# Shaping a nanobody interface against a Rhodoferax protein

The target was the Sigma 54 modulation protein / S30EA ribosomal protein from Rhodoferax.

Target sequence: MHIIVETQGADTQQLSTASEQRLRFALRRLAVFVDTVRVSYRDANGPRGGVDKQCQVQLHLRGRGNIVVKTTASDWYAALQAAIRRAVGRVVKHLQQSRPPHAQPLKRLELAPVDLGTSS

Starting nanobody, numbered sequentially along the chain: EVQLLESGGGLVQPGGSLRLSCAASGRTSSIYVMAWFRQAPGKERELVSEIINNLHTNYADSVKGRFTISRDNSKNTLYLQMNSLKPEDTAVYYCNAVTYYNYEESEYWGQGTLVTVSS

Structure prediction before any mutation:
């Protein structure tokens, strides 16, 4: 499993390191099914503030499919954590729906609201 | 929310065979990993074998070619066929399940079953 982190500028080195570490841990049991993970960050509102930190996680599953998850939060690490949780859930759900020999290409999943209020 | 019950442990001679069973009950539809671990006296618990999403199996190097993991989805039961048993396979064997439900991962353990390999 290959992890690529795309960040903005030099002030994001800690975010890049945390992104790789958290993704590698969260996907550790699913790594055999995942070829590449791309993580990108965007500040949608810039200096205006608010809920404006975007995290996109794109997973290329072995075979012919991608999963794309995009989350927004007021903090980069919160956006990352929400994106990871959704990404893991989508991989598990996709694999439960796969059946040999009648496998279908993985469809790109639409973004959905992140449910952060669920107890653990 | 998931309960695991192992059976099939016992005393066997070197070179013998045993089949372990683990019956899963409760919220079994959310299980995406099932595994066997073992713990010998004075040692740390180690992974023996696992099944991920019923699609991929892993084995510890020490058991590869001798042990076979399998799952019966209709009975929610995990098996470990242990062949060519050695004294170093003596341990308590634990069933393990990992669930992913409502964005939360949870891990469950059985009580363990003792396997003794001795002449």
């Amino acid at each position: 499993m290959h992890i690529i982190v795309e960040t903005q500028g030099a002030d994001t080195q800690q975010l890049s390191t945390a992104s790789e570490q958290r993704l590698r841990f969260a996907l550790r049991r699913l790594a055999v099914f995942v070829d590449t993970v791309r993580v990108s960050y965007r500040d949608a509102n810039g200096p205006r503030g608010g809920v404006d930190k975007q995290c996109q996680v794109q997973l290329h599953l072995r075979g012919r499919g991608n999963i794309v998850v995009k989350t927004t939060a007021s903090d980069w690490y919160a956006a990352l954590q929400a994106a990871i949780r959704r990404a893991v859930g989508r991989v598990v759900k996709h694999l439960q729906q796969s059946r040999p020999p009648h496998a279908q290409p993985l469809k790109r999943l639409e973004l959905a609201p992140v449910d952060l209020g669920t107890s653990s | 929310e998931v309960q695991l019950l192992e059976s099939g442990g016992g005393l066997v001679q070197p070179g013998g065979s045993l089949r372990l069973s683990c019956a899963a009950s409760g919220r079994t539809s959310s299980i995406y990993v099932m595994a066997w671990f073992r713990q010998a006296p004075g040692k740390e618990r180690e992974l023996v074998s696992e099944i991920i999403n019923n699609l991929h199996t892993n084995y510890a190097d020490s058991v590869k070619g001798r042990f076979t993991i399998s799952r019966d989805n209709s009975k929610n039961t995990l098996y470990l066929q242990m062949n060519s048993l050695k004294p170093e396979d003596t341990a308590v064997y634990y069933c393990n399940a990992v669930t992913y439900y409502n964005y939360e991962e949870s891990e469950y353990w059985g009580q363990g079953t003792l396997v003794t390999v001795s002449s």

All structures and binding outcomes here were predicted by computer, not measured.

## Hydrophobic contacts in the three binding loops

The L55M variant was predicted to bind the target far worse than the starting nanobody, which served as the baseline. Binder Leu55, in CDR2, had rested against target Phe33 and Leu95, whereas the methionine design could not be placed reliably. Both side chains are hydrophobic, so the patch may have preferred leucine's compact, branched shape to a longer, more flexible chain.

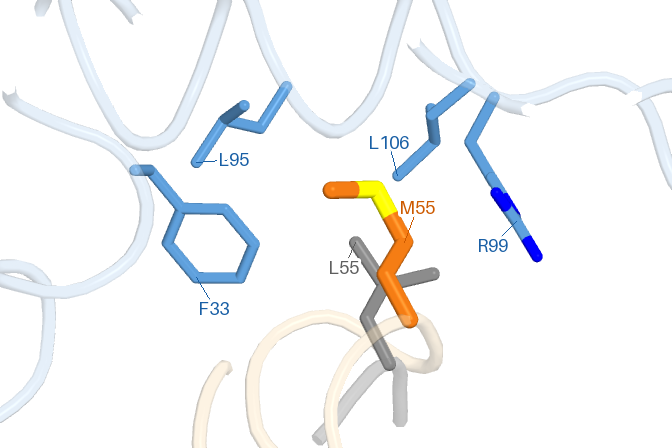
L55M near target Phe33, Leu95, Arg99 and Leu106, with the old side chain gray, the new one orange and target residues blue. These views use one predicted model apiece and draw its polar contacts as dashes; the text follows the consensus of the predictions, so the two can differ.

The predicted effect of Y100D on affinity was detrimental. In CDR3, binder Tyr100 had hydrogen-bonded to the backbone of target Arg85 and lain over target Val88 and Gly89. With aspartate, no dependable binding arrangement emerged. Glycine leaves room on a helix surface for a ring to approach, and a short, charged side chain probably could not fill that space.

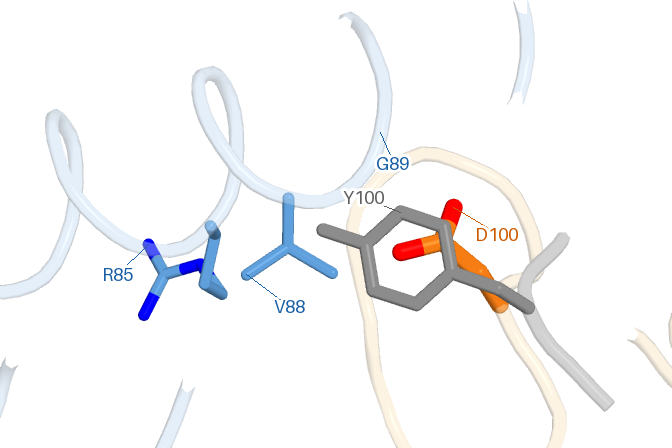
Y100D beside target Arg85, Val88 and Gly89.

For Y103D, the modelled interface was likely worse than that of the baseline. Binder Tyr103, also in CDR3, had leaned on target Arg85 and Arg86, and the change left the nanobody's position uncertain. An acid might seem a natural partner for two arginines, but aspartate may have been too short to replace the ring's contacts.

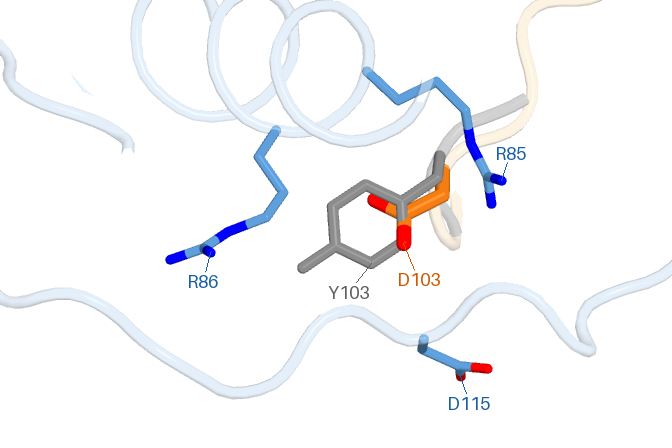
Y103D laid onto the baseline pose, with target Arg85, Arg86 and Asp115.

The H56I variant was expected to bind far worse. Binder His56, in CDR2, had touched target Val32 and Phe33, while the isoleucine design found no convincing fit. Greater hydrophobicity was evidently not enough, perhaps because a flat ring suited this spot better than a branched aliphatic group.

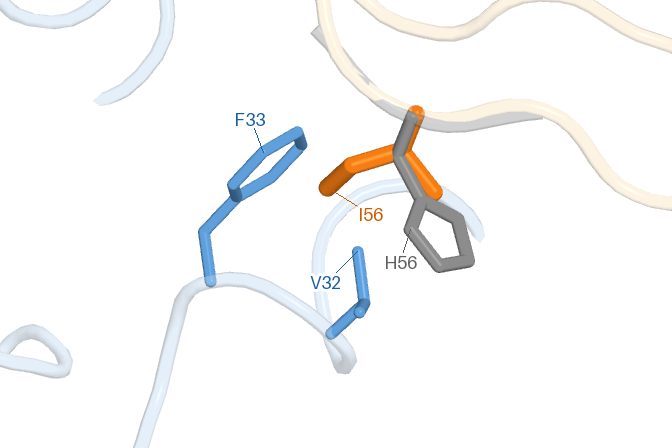
H56I laid onto the baseline pose, with target Val32 and Phe33.

The computed effect of Y100S on affinity was strongly detrimental. The contacts of binder Tyr100 with target Arg85, Val88 and Gly89 gave way to a poorly defined complex. Serine retained a hydroxyl, but presumably held it too near the binder's own backbone to reach the target, and it offered no ring for packing.

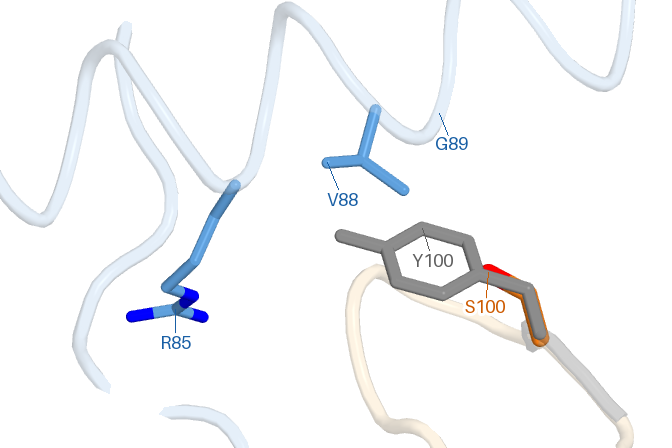
Y100S laid onto the baseline pose, with target Arg85, Val88 and Gly89.

With Y32W, the predicted interface was far worse than the baseline's. Binder Tyr32, in CDR1, had nestled among target Arg29, Leu30 and Val92, touching two helical segments at once. The tryptophan design had no trustworthy placement, possibly because its double ring was too large for that space. The starting nanobody remained the baseline.

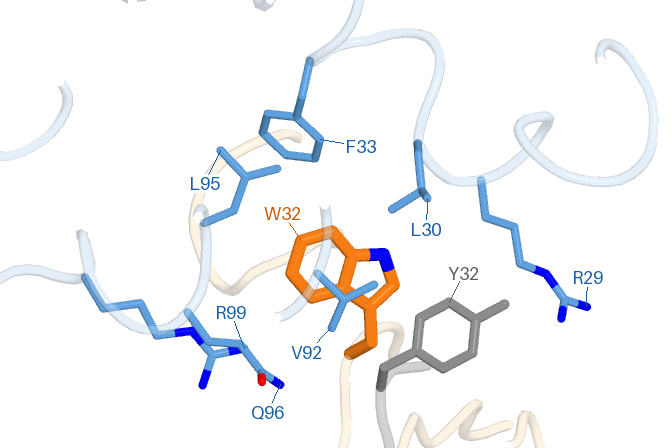
Y32W among target residues including Arg29, Leu30 and Val92.

## The rim of the interface

The E104R variant was predicted to bind better and became the baseline. Neither glutamate nor arginine at this CDR3 position made lasting contact with the target. The nanobody shifted, however, and binder Asn53 gained a hydrogen bond to the backbone of target Val92. The benefit may therefore have been indirect, perhaps through loop shape, since local contacts did not explain it.

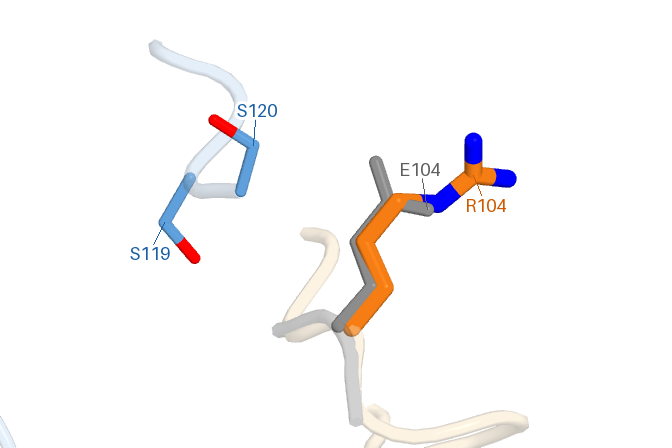
E104R with the old binder laid onto the new pose, near target Ser119 and Ser120.

The expected effect of T57I on affinity was detrimental. Binder Thr57, in CDR2, had no consistent partner on the target, whereas isoleucine reached target Leu116 in a shifted pose. An added hydrophobic contact thus did not guarantee a better design, and the contacts left the decline unexplained.

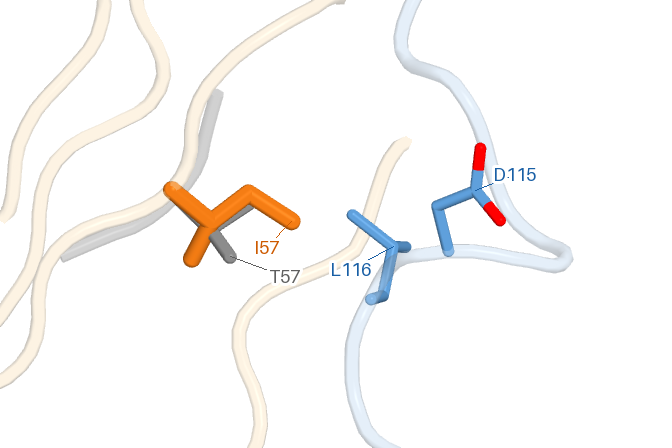
T57I with the old binder laid onto the new pose, near target Asp115 and Leu116.

For E107D, the computed interface was likely worse than that of the baseline. In that baseline, binder Glu107 of CDR3 formed a salt bridge with target Arg29. Aspartate kept the bridge, but the nanobody moved and its Asn53 lost the hydrogen bond to target Val92. Holding the same partner with a shorter acid may have compromised the fit elsewhere.

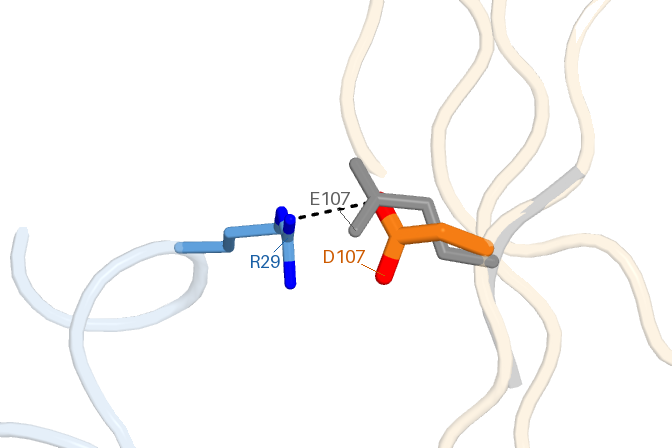
E107D with the old binder laid onto the new pose, beside target Arg29.

The E107K variant was predicted to bind about as well as the baseline and was not kept. The pose shifted, and the salt bridge gave way to a positive charge near target Arg28 and Arg29. That would ordinarily be unfavorable, so the contacts did not account for the result. Taken with E107D, it suggested that this particular bridge contributed little.

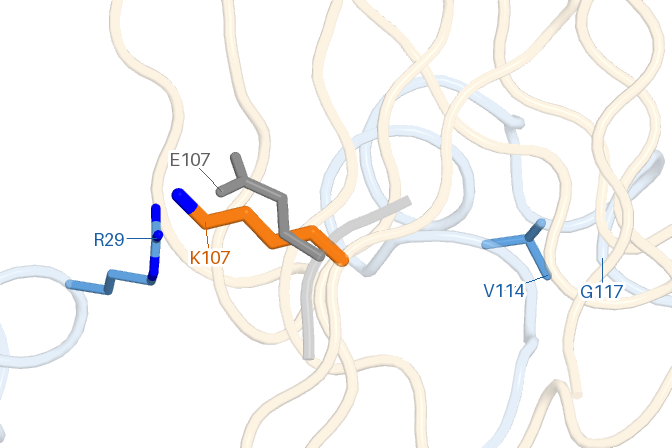
E107K with target Arg29, Val114 and Gly117.

The modelled effect of R104P on affinity was severely detrimental. Although binder Arg104 had not engaged the target consistently, proline left the complex without a reliable arrangement. Proline restricts the backbone and lacks an amide hydrogen, so it may have distorted CDR3 between two contacting residues, binder Tyr103 and Glu105.

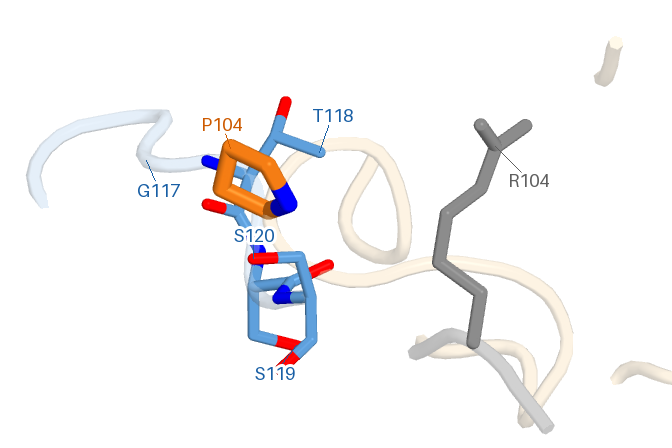
R104P laid onto the baseline pose, with target Gly117, Thr118, Ser119 and Ser120.

## CDR2 and CDR3 along the target helices

With N53P, the predicted interface was likely worse than the baseline's. Binder Asn53, in CDR2, had bonded to the backbone of target Val92 and touched target Leu95, and proline maintained neither contact. As the pose shifted, binder Tyr100 gained contact with target Val92, but binder Tyr32 parted from target Arg29. Proline's rigidity may have kept the loop from meeting the helix.

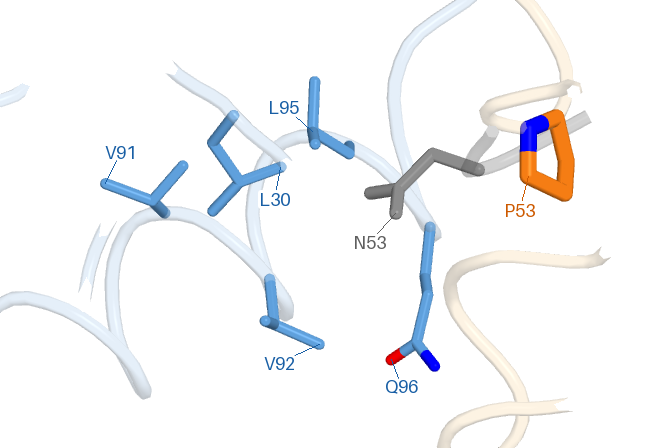
N53P with target Leu30, Val91, Val92, Leu95 and Gln96.

The Y103E variant was expected to bind better and was carried forward, making the baseline E104R+Y103E. Binder Tyr103 had lain against target Arg85 and Arg86. In an adjusted pose, glutamate preserved the packing with Arg85 and formed a salt bridge with Arg86. Its extra methylene may have supplied reach that aspartate lacked, although Y103D had been tried without E104R, so the comparison was imperfect.

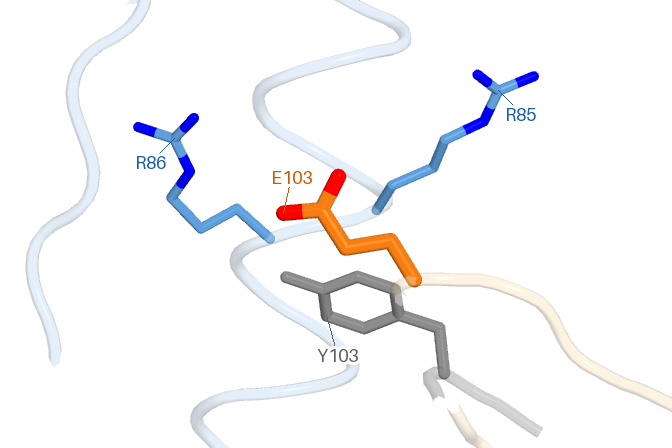
Y103E beside target Arg85 and Arg86.

On this baseline, the predicted effect of T57I on affinity was strongly detrimental. Neither side chain held a target contact this time, yet the pose moved. Binder Phe37, Glu50 and Asn96 gained packing, a salt bridge and a hydrogen bond, respectively, with target Arg29. Meanwhile, binder Tyr32 lost that arginine, and binder Asn53 lost target Val92 and Leu95. The new interactions apparently could not compensate for those of the two loops.

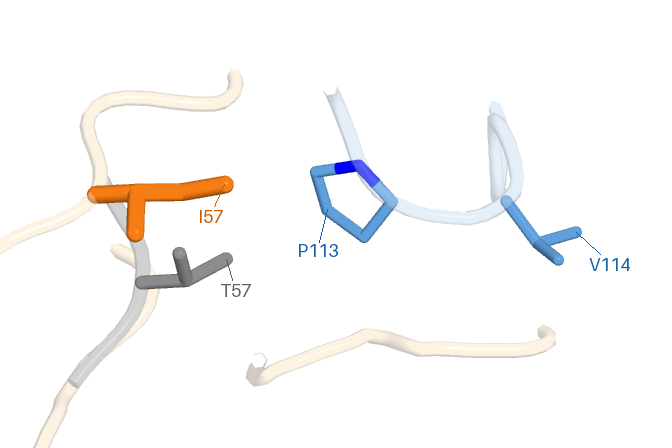
T57I near target Pro113 and Val114.

For E105H, the modelled interface was far worse than that of the baseline. Binder Glu105, in CDR3, had formed salt bridges with both target Arg28 and Arg29. Histidine instead lay against target Arg85, with the nanobody in a different pose. Being mostly neutral, it probably could not replace a charge pairing that had helped orient the whole binder.

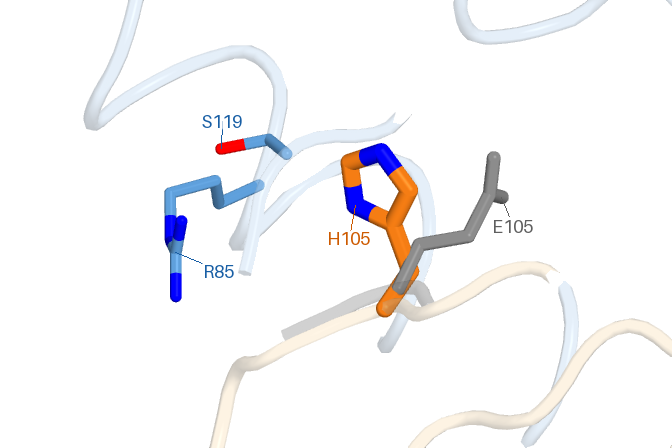
E105H with the old binder laid onto the new pose, near target Arg85 and Ser119.

The Y100S variant, now made on E104R+Y103E, was predicted to bind far worse. Binder Tyr100 had still bonded to the backbone of target Arg85 and covered target Val88 and Gly89, and serine again left the placement unresolved. The nearby salt bridge from binder Glu103 apparently had not made the tyrosine dispensable.

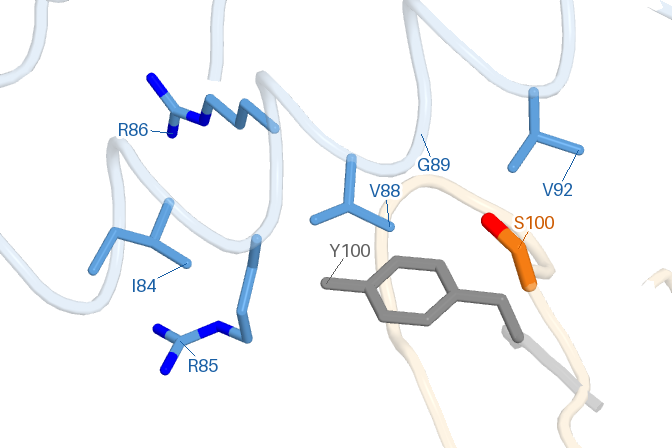
Y100S among target residues including Arg85, Val88 and Gly89.

The computed effect of N53V on affinity was strongly beneficial, and the change was kept. Valine gave up asparagine's hydrogen bond to target Val92, but retained target Leu95 and added target Phe33. As the nanobody shifted, its Ile31 gained a backbone hydrogen bond to target Gln96, while its Glu107 lost the bridge to target Arg29. A small hydrophobic side chain, free of proline's backbone constraint, probably suited this nonpolar patch better than an amide.

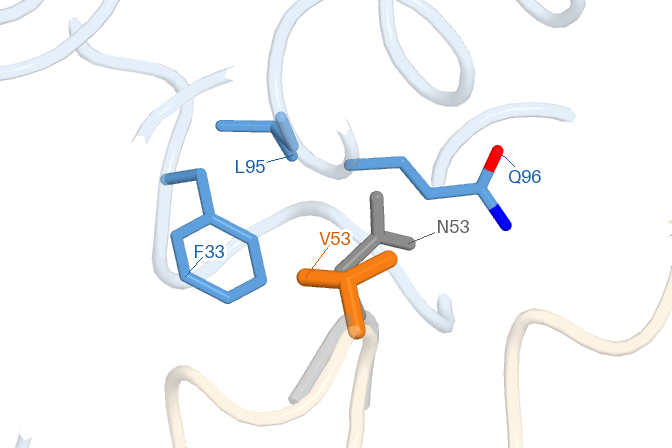
N53V with the old binder laid onto the new pose, beside target Phe33, Leu95 and Gln96.

## The interface as a whole

The best design was N53V+Y103E+E104R. It was predicted to bind far better than the starting nanobody, and its interface was modelled with confidence.

Final sequence: EVQLLESGGGLVQPGGSLRLSCAASGRTSSIYVMAWFRQAPGKERELVSEIIVNLHTNYADSVKGRFTISRDNSKNTLYLQMNSLKPEDTAVYYCNAVTYYNERESEYWGQGTLVTVSS

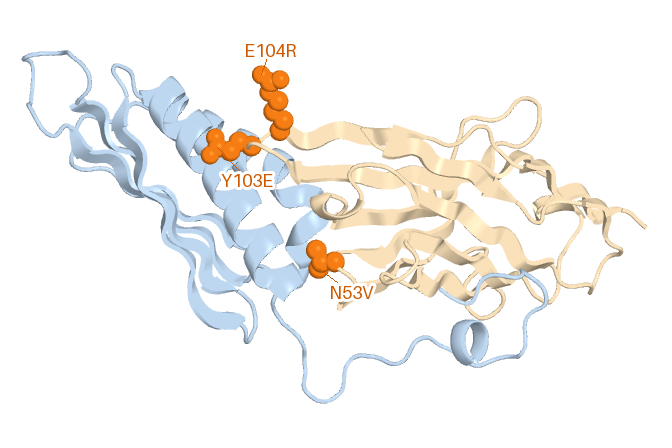
The final complex, with the target pale blue, the binder pale orange and the side chains of N53V+Y103E+E104R as orange spheres.

The predictions favored compact hydrophobic side chains around target Phe33 and Leu95. Binder Val53 and Leu55 touched both, while binder Ile52 and the ring of His56 added packing against Phe33. They also favored tyrosine at binder positions 32 and 100, the first lying among target Arg29, Leu30 and Val92, and the second covering target Val88 and Gly89 while bonding to the helix backbone.

Facing the target's arginines, the predictions favored glutamate at binder position 105, bridging Arg28 and Arg29, and at position 103, beside Arg85 and Arg86, although the latter contact appeared only as packing in the final model. Binder Val33 and Val98 also lay against target Arg29 but were never varied. Arginine was preferred at binder position 104, seemingly for indirect reasons, and the salt bridge from position 107 appeared dispensable.

The predictions disfavored proline at binder positions 53 and 104, short replacements for Tyr100, aspartate at 103 or 107, and histidine at 105. They also went against tryptophan at 32, methionine at 55 and isoleucine at 56 or 57. Hydrophobicity and complementary charge seemed to help only where the side chain also had a suitable shape and reach.